# Reading a nanobody interface on a response regulator

The landmark of this binding site is a phenylalanine. It sits in a loop of the target, directly after a lysine and a proline, and close to a helix that offers both greasy and acidic side chains. A binder here has to deal with an aromatic ring and negative charge within one footprint.

The target is a response regulator from Euryarchaeota, possibly one domain of a longer protein. Such proteins typically switch state when an aspartate is phosphorylated. The binder is a nanobody of 118 residues. Every structure and every outcome below is computed; none has been measured in the laboratory.

Target sequence: MKKGGDAVNKRRVMVVEDDSAVLETVQIMLGDKYEIIPATNGEEAVKKYKMFKPDVVLMDVMMPVMDGVEATKEIKKIDPQAKIIGLTAYARKKGKELLDAGALEVVEKPFTRRQLIEVIEKYLE

Starting nanobody: EVQLVESGGGLVQAGGSLRLSCAASGSTSSIFVRRWYRQAPGKQRELVASIFIDGRTEYVDSVKGRFTISRDNAENTLYLQMNSLKPEDTAVYYCWDLDPEVFGAEYWGQGTQVTVSS

A model of the two together, with the target as the first chain:
């Protein structure tokens, strides 16, 4: 009758956010549908990208240590086909920098679970 | 609509104990209260303690060994047991959580005053 979603491993979504509670909330929001790979800064994101090769990256712009723009550039050097979606409260200015760095799209906070899944699914397949 | 309400604050002598509670209402299944923050007069608000979904806890160094964060998921209530209180613990204590359905939306309680006299 229905195709079994459990017959295929979950797609992997790396979420780059410096706040651990935000990362935990994303696990609640998305963990039933995706395998979530958390990263708390840009340097960790680059390292985990190499290690796990996630299908999509959700990249926050405003982070200490290495910001999202710099992290996006580094990931695109590693994998020019990396699928990076920016998440920002500062879409007008910071969004452009992220797109110029190679992000596919930028989504402005706040947004619902449904909106987040829609943008992720746009770039999976 | 979700509301967070703190209780259990008060005046206590140094060395004493208090137990703070934070009750969440307005949703029975969507909100877990997961952090305590505090704000002393003239200072920035600081994170005090976190409890994660898997039960791990983290504390700011100044309260380690003295404070214990816990939660009761069935009652949707977060607790902070504060022992060996010091005058520098004097602050308004706030509970906090993120909305599990709207990324980037936060909930704060109104705060409960803790005053520790020497």
């Amino acid at each position: 009758m229905k195709k079994g979603g459990d017959a295929v491993n979950k797609r992997r979504v790396m979420v780059v956010e410096d706040d651990s509670a935000v990362l935990e909330t994303v696990q609640i929001m998305l963990g039933d549908k995706y395998e979530i790979i958390p990263a708390t800064n840009g340097e960790e994101a680059v390292k985990k990208y190499k290690m796990f090769k996630p299908d999509v990256v959700l990249m926050d712009v405003m982070m200490p240590v290495m910001d999202g723009v710099e992290a996006t550039k580094e990931i695109k050097k590693i994998d020019p086909q990396a699928k990076i979606i920016g998440l920002t409260a500062y879409a007008r200015k910071k969004g452009k920098e992220l797109l110029d760095a190679g992000a596919l799209e930028v989504v402005e906070k706040p947004f619902t679970r449904r909106q987040l899944i829609e943008v992720i699914e746009k770039y999976l397949e | 609509e979700v509301q967070l309400v703190e209780s259990g604050g008060g005046l206590v002598q140094a060395g004493g104990s208090l137990r703070l509670s934070c009750a969440a209402s307005g949703s029975t299944s969507s909100i877990f209260v997961r952090r305590w923050y505090r704000q002393a007069p003239g200072k920035q608000r600081e994170l005090v303690a976190s409890i994660f979904i898997d039960g791990r806890t983290e504390y700011v160094d100044s309260v380690k060994g003295r404070f214990t964060i816990s939660r009761d998921n069935a009652e949707n209530t977060l607790y902070l047991q504060m022992n060996s209180l010091k005058p520098e613990d004097t602050a308004v204590y706030y509970c906090w959580d993120l909305d599990p359905e709207v990324f980037g939306a936060e909930y704060w309680g109104q705060g409960t005053q803790v005053t520790v006299s020497s």

Residues are numbered sequentially along each chain, so nanobody numbers may differ from antibody schemes.

In the starting model, binder Phe103, in CDR3, packs on target Val22, Val26, Met29, Leu87, Lys109 and Phe111. In CDR1, binder Arg34 pairs with target Glu24 and binder Arg35 with target Asp19. CDR2 adds binder Phe52 and Ile53 near Glu24. Each candidate below is compared with the template, meaning the best design so far.

## CDR1 at the acidic edge

Relative to the template, p.Arg35Gly is predicted to weaken the association with the target. The template is kept. Binder Arg35 forms a salt bridge with target Asp19 and packs on target Ala21. The glycine model has no pose reliable enough to read contacts from. A likely reason is lost charge: glycine has no side chain to answer the aspartate.

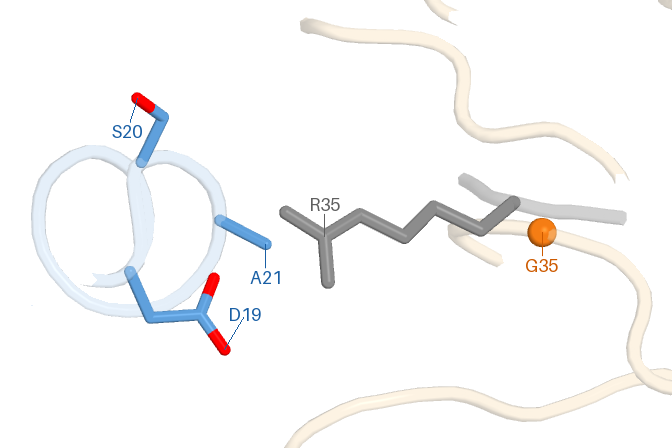
Close-up of p.Arg35Gly near target Asp19, Ser20 and Ala21, with the old side chain in gray, the new one in orange and the target's residues in blue. Throughout, dashed lines are the polar contacts of just the one model drawn; a bond that most other predictions lack is treated as absent in the text.

## The CDR3 tip and the phenylalanine loop

Against the target, p.Pro100Ile, p.Val102Leu and p.Phe103Leu together make for a better binder, by prediction. All three substitutions enter the template. Binder residue 100 makes only marginal contact before and after. Residue 102 goes from grazing the loop to packing on target Pro110, Phe111 and Thr112. Leu103 gives up Val22, Leu87 and Lys109 but gains Thr25 and Leu116, and keeps its backbone hydrogen bond with Phe111. Elsewhere, binder Arg34 gains a hydrogen bond to the backbone of target Ala21. The longer side chain at 102 may help, but the three changes cannot be separated here.

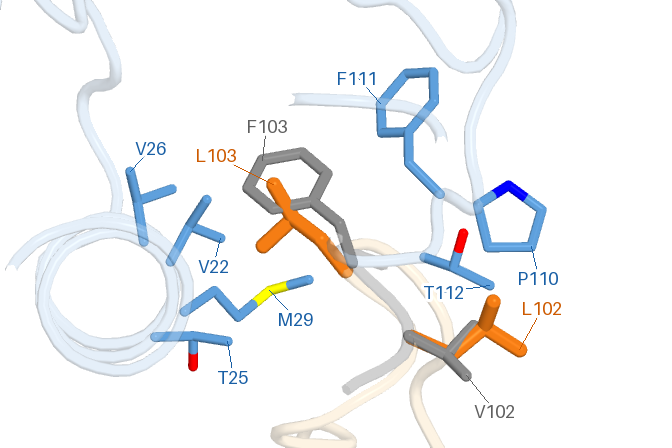
Close-up of p.Phe103Leu and p.Val102Leu beside target Val22, Thr25, Val26, Met29, Pro110, Phe111 and Thr112.

## CDR2 beside the helix, and CDR3 beside the strands

With p.Phe52Tyr in place, binding to the target is predicted to be about the same as for the template, which is retained. Binder residue 52, in CDR2, packs on target Ser20 and Glu24 as either phenylalanine or tyrosine. The added hydroxyl makes no recorded hydrogen bond, which probably explains why so little changes.

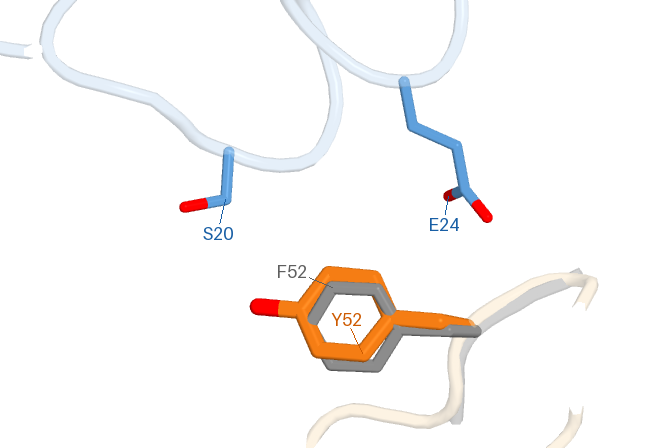
Close-up of p.Phe52Tyr with target Ser20 and Glu24.

A note on p.Gly104Tyr: predicted binding goes up, and the tyrosine joins the template. Glycine at binder position 104 only grazes target Lys109 and Pro110. Tyr104 packs on both, and also on Glu17, Val22 and Phe111, with a hydrogen bond to Glu17. Binder Ile100 now packs on target Thr25 as well. The inference is simple: a large aromatic side chain with a polar end fills space that glycine leaves empty.

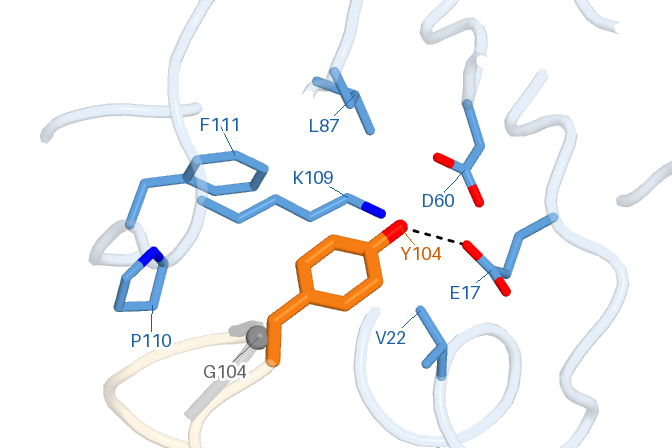
Close-up of p.Gly104Tyr among target Glu17, Val22, Asp60, Leu87, Lys109, Pro110 and Phe111.

Under p.Leu98Met, p.Ile100Thr and p.Tyr104Asn, the interface with the target is expected to become weaker. None of the three is carried forward. Met98 keeps the packing on target Ala21 and Val22, while Thr100 exchanges Thr25 for Ile28. Asn104 still packs on Lys109 and Pro110, but loses Glu17, Val22 and Phe111. Binder Arg35 gains a hydrogen bond to target Ser20. The smaller, non-aromatic asparagine is a plausible source of the loss, though the grouping leaves this unproven.

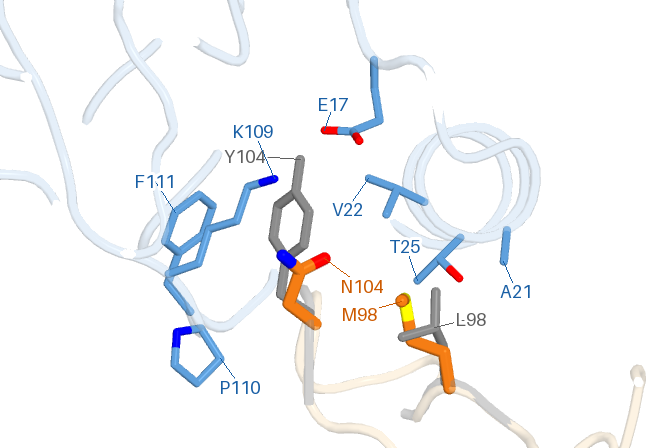
Close-up of p.Tyr104Asn and p.Leu98Met with target Glu17, Ala21, Val22, Thr25, Lys109, Pro110 and Phe111.

## The helix face between CDR1 and CDR2

In this binder, p.Phe52Tyr, now tested alongside Tyr104, is not predicted to alter binding, and the template stands. This time the contacts do shift. Tyr52 merely brushes target Ala21 and Glu24, binder Ile53 loses its backbone hydrogen bond to Glu24 and its packing there, and binder Trp96 leaves Ala21. Meanwhile binder Phe32, in CDR1, moves onto target Glu24, Thr25 and Ile28. These gains and losses may roughly cancel.

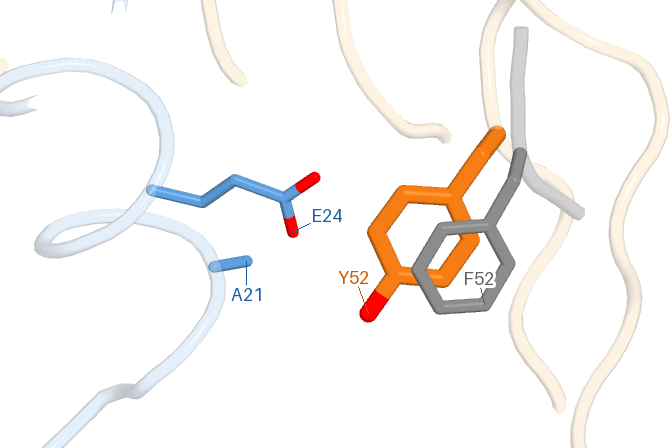
Close-up of p.Phe52Tyr near target Ala21 and Glu24, with the old binder laid onto the new pose.

Relative to the template, p.Arg35Tyr is predicted to weaken the association with the target, so arginine stays. Tyr35 packs on target Ala21 but cannot replace the salt bridge to Asp19. Binder Phe52 also loses Ser20, and binder Tyr104 loses its packing on Glu17. As with glycine at this position, the missing positive charge is the likeliest reason: an aromatic ring supplies bulk, not charge.

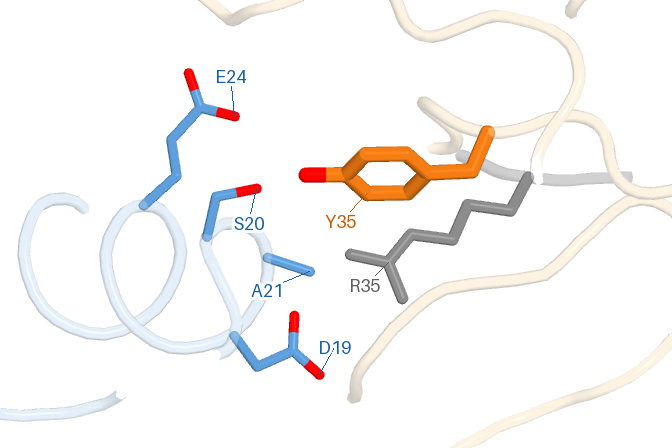
Close-up of p.Arg35Tyr near target Asp19, Ser20, Ala21 and Glu24.

## The centre of CDR3

Against the target, p.Leu103Phe makes for a worse binder, by prediction, and Leu103 remains in the template. This candidate tests position 103 alone. Phe103 still packs on target Val26, Met29, Phe111 and Leu116 and keeps the backbone hydrogen bond with Phe111, but it loses Val22 and Thr25. Farther away, binder Phe32 settles on Glu24, Thr25 and Ile28, while Phe52 and Ile53 lose their contacts with Glu24. The bulkier ring probably fits less well than leucine among these neighbors.

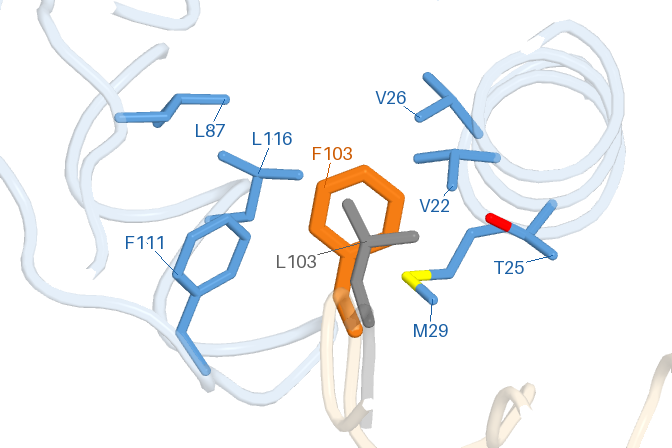
Close-up of p.Leu103Phe with target Val22, Thr25, Val26, Met29, Leu87, Phe111 and Leu116.

With p.Glu101Asp, p.Leu102Val and p.Tyr104Leu in place, binding to the target is predicted to be much weaker than for the template. All three are dropped. In the template, binder Glu101 lies only marginally against the target, Leu102 packs on target Pro110, Phe111 and Thr112, and Tyr104 reaches Glu17 and the Lys109 to Phe111 loop. The new model gives no trustworthy placement, so its contacts cannot be compared. Each substitution shortens or shrinks a side chain, which may matter, but no single one can be blamed.

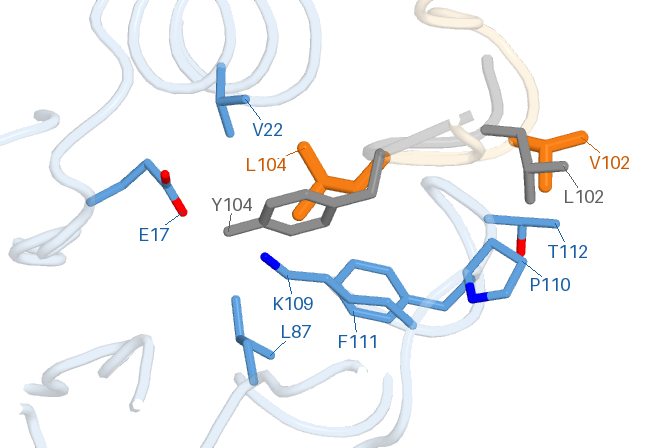
Close-up of p.Tyr104Leu and p.Leu102Val with target Glu17, Val22, Leu87, Lys109, Pro110, Phe111 and Thr112.

## CDR1 and CDR2 around Glu24

A note on p.Phe32Tyr: predicted binding goes up, and Tyr32 enters the template. Phe32 has no lasting contact in the preceding model. Tyr32 packs on target Glu24, Thr25 and Ile28 and forms a hydrogen bond to Glu24. Binder Arg56 gains a salt bridge with the same glutamate, Leu98 now packs on Thr25, and Ile100 on Met29. In exchange, binder Phe52 loses its packing on Ser20 and Glu24, and Ile53 its backbone hydrogen bond. The tyrosine hydroxyl is the likely advantage, since it offers the acidic side chain a polar partner that phenylalanine lacks.

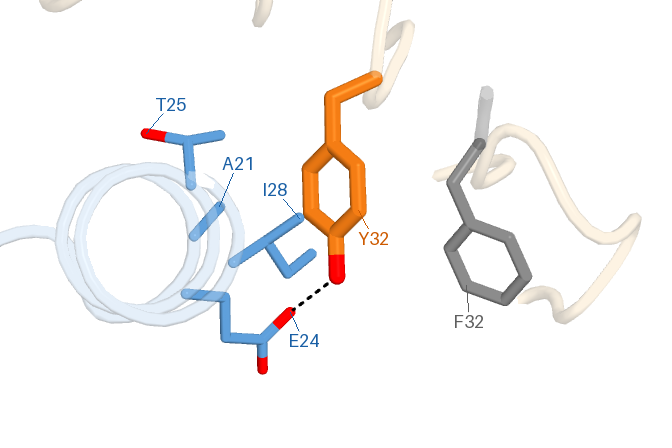
Close-up of p.Phe32Tyr with target Ala21, Glu24, Thr25 and Ile28.

Under p.Glu106Gln, the interface with the target is expected to become neither stronger nor weaker, and the template keeps its glutamate. Binder Glu106, late in CDR3, has no steady target contact; Gln106 only skims target Val22. Binder Tyr104 gains packing on Pro110. Removing a charge that has no partner on the target plausibly costs little.

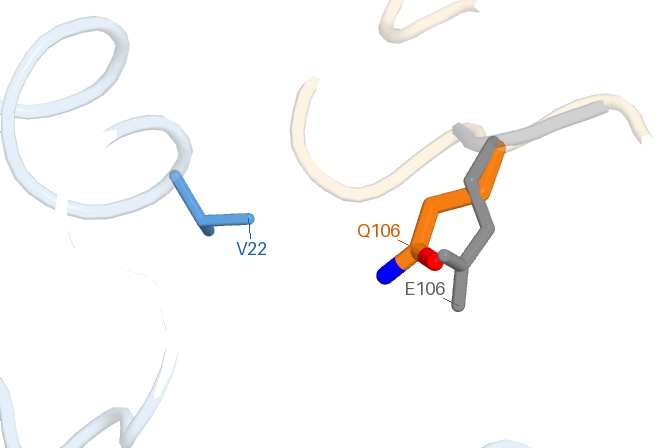
Close-up of p.Glu106Gln near target Val22.

In this binder, p.Asp54Ser is predicted to reduce binding, and Asp54 is retained. The aspartate, in CDR2, does not touch the target itself. Ser54 forms a backbone hydrogen bond to target Glu24, binder Arg34 gains a salt bridge with Glu24 and a hydrogen bond to Thr25, and Phe52 packs on Ser20. However, Tyr32 loses its hydrogen bond to Glu24 and its packing on Glu24 and Thr25. Losing Tyr32's place may outweigh the gains, but the contacts alone do not settle it.

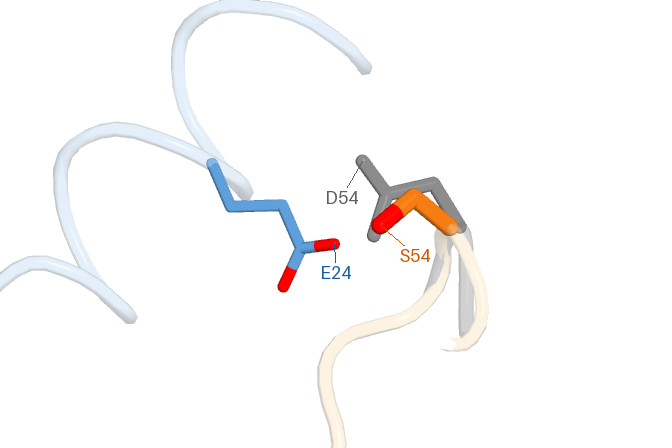
Close-up of p.Asp54Ser near target Glu24, with the old binder laid onto the new pose.

## Contacts shared across the loops

Relative to the template, p.Tyr32Phe, p.Phe52Thr and p.Leu103Met together are predicted to weaken the association with the target. The template is unchanged. Phe32 still packs on target Glu24, Thr25 and Ile28 but loses the hydrogen bond to Glu24. Thr52 gives up the light touch that Phe52 had. Met103 loses Thr25 yet adds Val26, Phe111 and Arg113, and keeps the backbone hydrogen bond; binder Leu102 no longer packs on Thr112. The lost hydroxyl at 32 is one reasonable suspect among three substitutions.

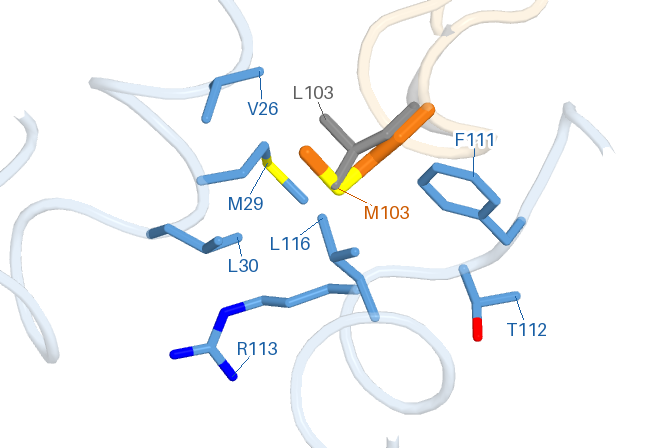
Close-up of p.Leu103Met with target Val26, Met29, Leu30, Phe111, Thr112, Arg113 and Leu116.

Against the target, p.Ile53Ser makes for a worse binder, by prediction, so Ile53 stays. Neither isoleucine nor serine at this CDR2 position has a steady target contact in these models. The one recorded change is a gain, binder Leu103 packing on target Phe111. The contacts therefore do not explain the result.

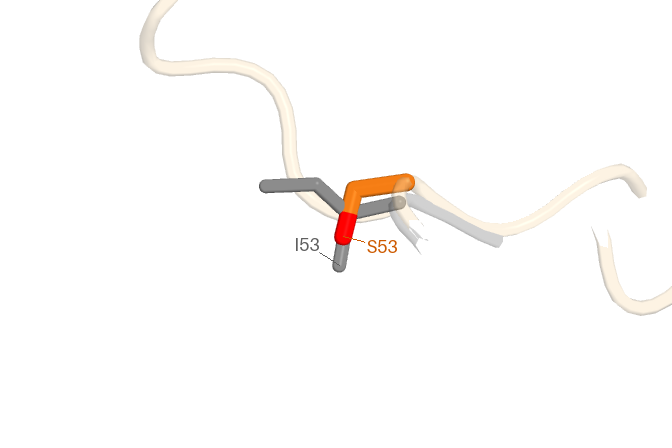
Close-up of p.Ile53Ser, where no target residue lies near enough to be drawn.

With p.Phe52Asn, p.Leu98Ile and p.Tyr104Val in place, binding to the target is predicted to be much weaker than for the template, which is kept. There, Phe52 only brushes target Ala21 and Glu24, Leu98 packs on Ala21, Val22 and Thr25, and Tyr104 packs on Val22, Val26, Leu87, Lys109 and Phe111. The new pose is too uncertain to yield contacts. Replacing the ring at 104 with small valine may contribute, but the effects remain entangled.

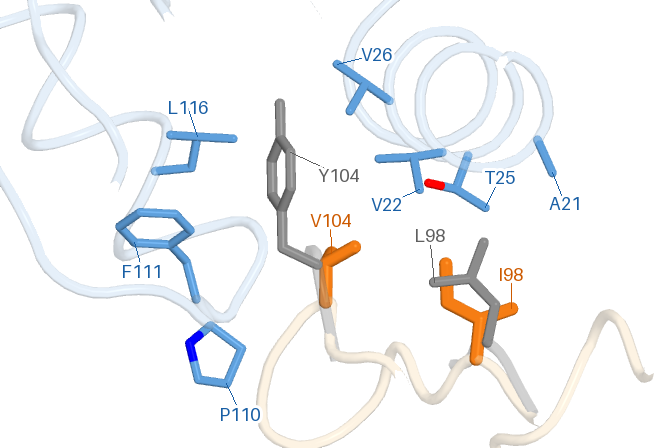
Close-up of p.Tyr104Val and p.Leu98Ile, laid onto the earlier design's pose, with target Ala21, Val22, Thr25, Val26, Pro110, Phe111 and Leu116.

A note on p.Arg35Tyr, p.Arg56Tyr and p.Leu103Pro: predicted binding goes down sharply, and none is adopted. The template's arginines pair with target Asp19 and Glu24, while Leu103 packs on Thr25, Met29 and Leu116. Again, no dependable pose emerges. Removing two positive charges that face acidic residues is a likely part of the problem, though the share due to proline is unknown.

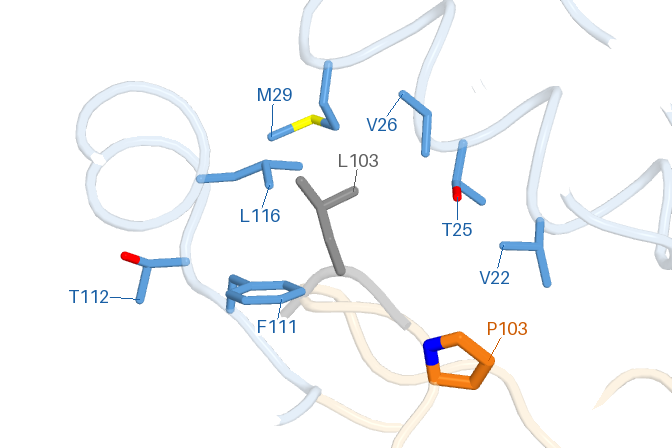
Close-up of p.Leu103Pro, laid onto the earlier design's pose, with target Val22, Thr25, Val26, Met29, Phe111, Thr112 and Leu116.

Under p.Ile100Phe, p.Leu103Tyr and p.Ala105Leu, the interface with the target is expected to become much weaker, and the template stands. Phe100 keeps target Thr25 and Ile28 but loses Met29. Tyr103 gains Val22, Val26 and Phe111, loses Thr25 and Leu116, and keeps the backbone hydrogen bond. Leu105 loses Ala105's packing on Pro110, binder Leu102 also leaves Pro110, and Tyr104 leaves Leu87. Three larger side chains may crowd one another, but their separate effects are unknown.

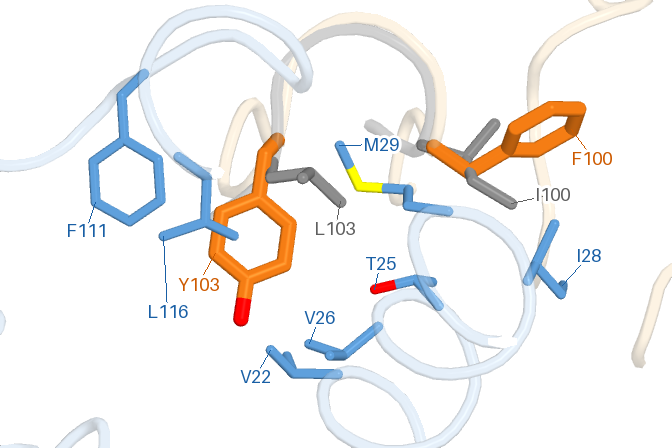
Close-up of p.Leu103Tyr and p.Ile100Phe with target Val22, Thr25, Val26, Ile28, Met29, Phe111 and Leu116.

## The finished interface

The best design carries p.Phe32Tyr, p.Pro100Ile, p.Val102Leu, p.Phe103Leu and p.Gly104Tyr. It is predicted to bind far better than the starting nanobody.

Final nanobody: EVQLVESGGGLVQAGGSLRLSCAASGSTSSIYVRRWYRQAPGKQRELVASIFIDGRTEYVDSVKGRFTISRDNAENTLYLQMNSLKPEDTAVYYCWDLDIELLYAEYWGQGTQVTVSS

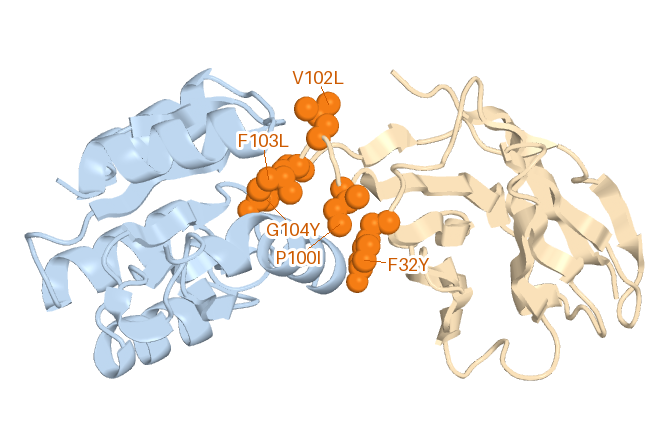
The whole final complex, with the target in pale blue, the binder in pale orange and the side chains that differ from the start as orange spheres.

## What this target wants from a binder

The predictions favor positive charge at the acidic edge. Binder Arg35 opposite target Asp19 is the clearest case, since glycine and tyrosine each do worse there alone. Arg56 pairs with target Glu24 in the final model, but was replaced only within a group. Tyrosine at 32 suits the same glutamate better than phenylalanine, combining packing with a hydrogen bond.

Along the helix and the Phe111 loop, the predictions favor fitted, greasy side chains. Leucine beats phenylalanine at 103 when tested alone; methionine, proline and tyrosine appear there only in weaker combinations. Ile100 and Leu102 arrived together with Leu103, so their individual worth is uncertain. Leu98 and Ala105 also pack well, and their replacements were tried only in groups. At 104, tyrosine clearly improves on glycine, and the groups that remove it all do worse.

In CDR2, phenylalanine and tyrosine are interchangeable at 52 in the templates tested. Ile53 and Asp54 are best left alone, even though neither touches the target steadily in the final model. Glutamate or glutamine serves at 106. The predictions advise against giving up the arginine at 35, emptying position 104, or enlarging several CDR3 side chains at once.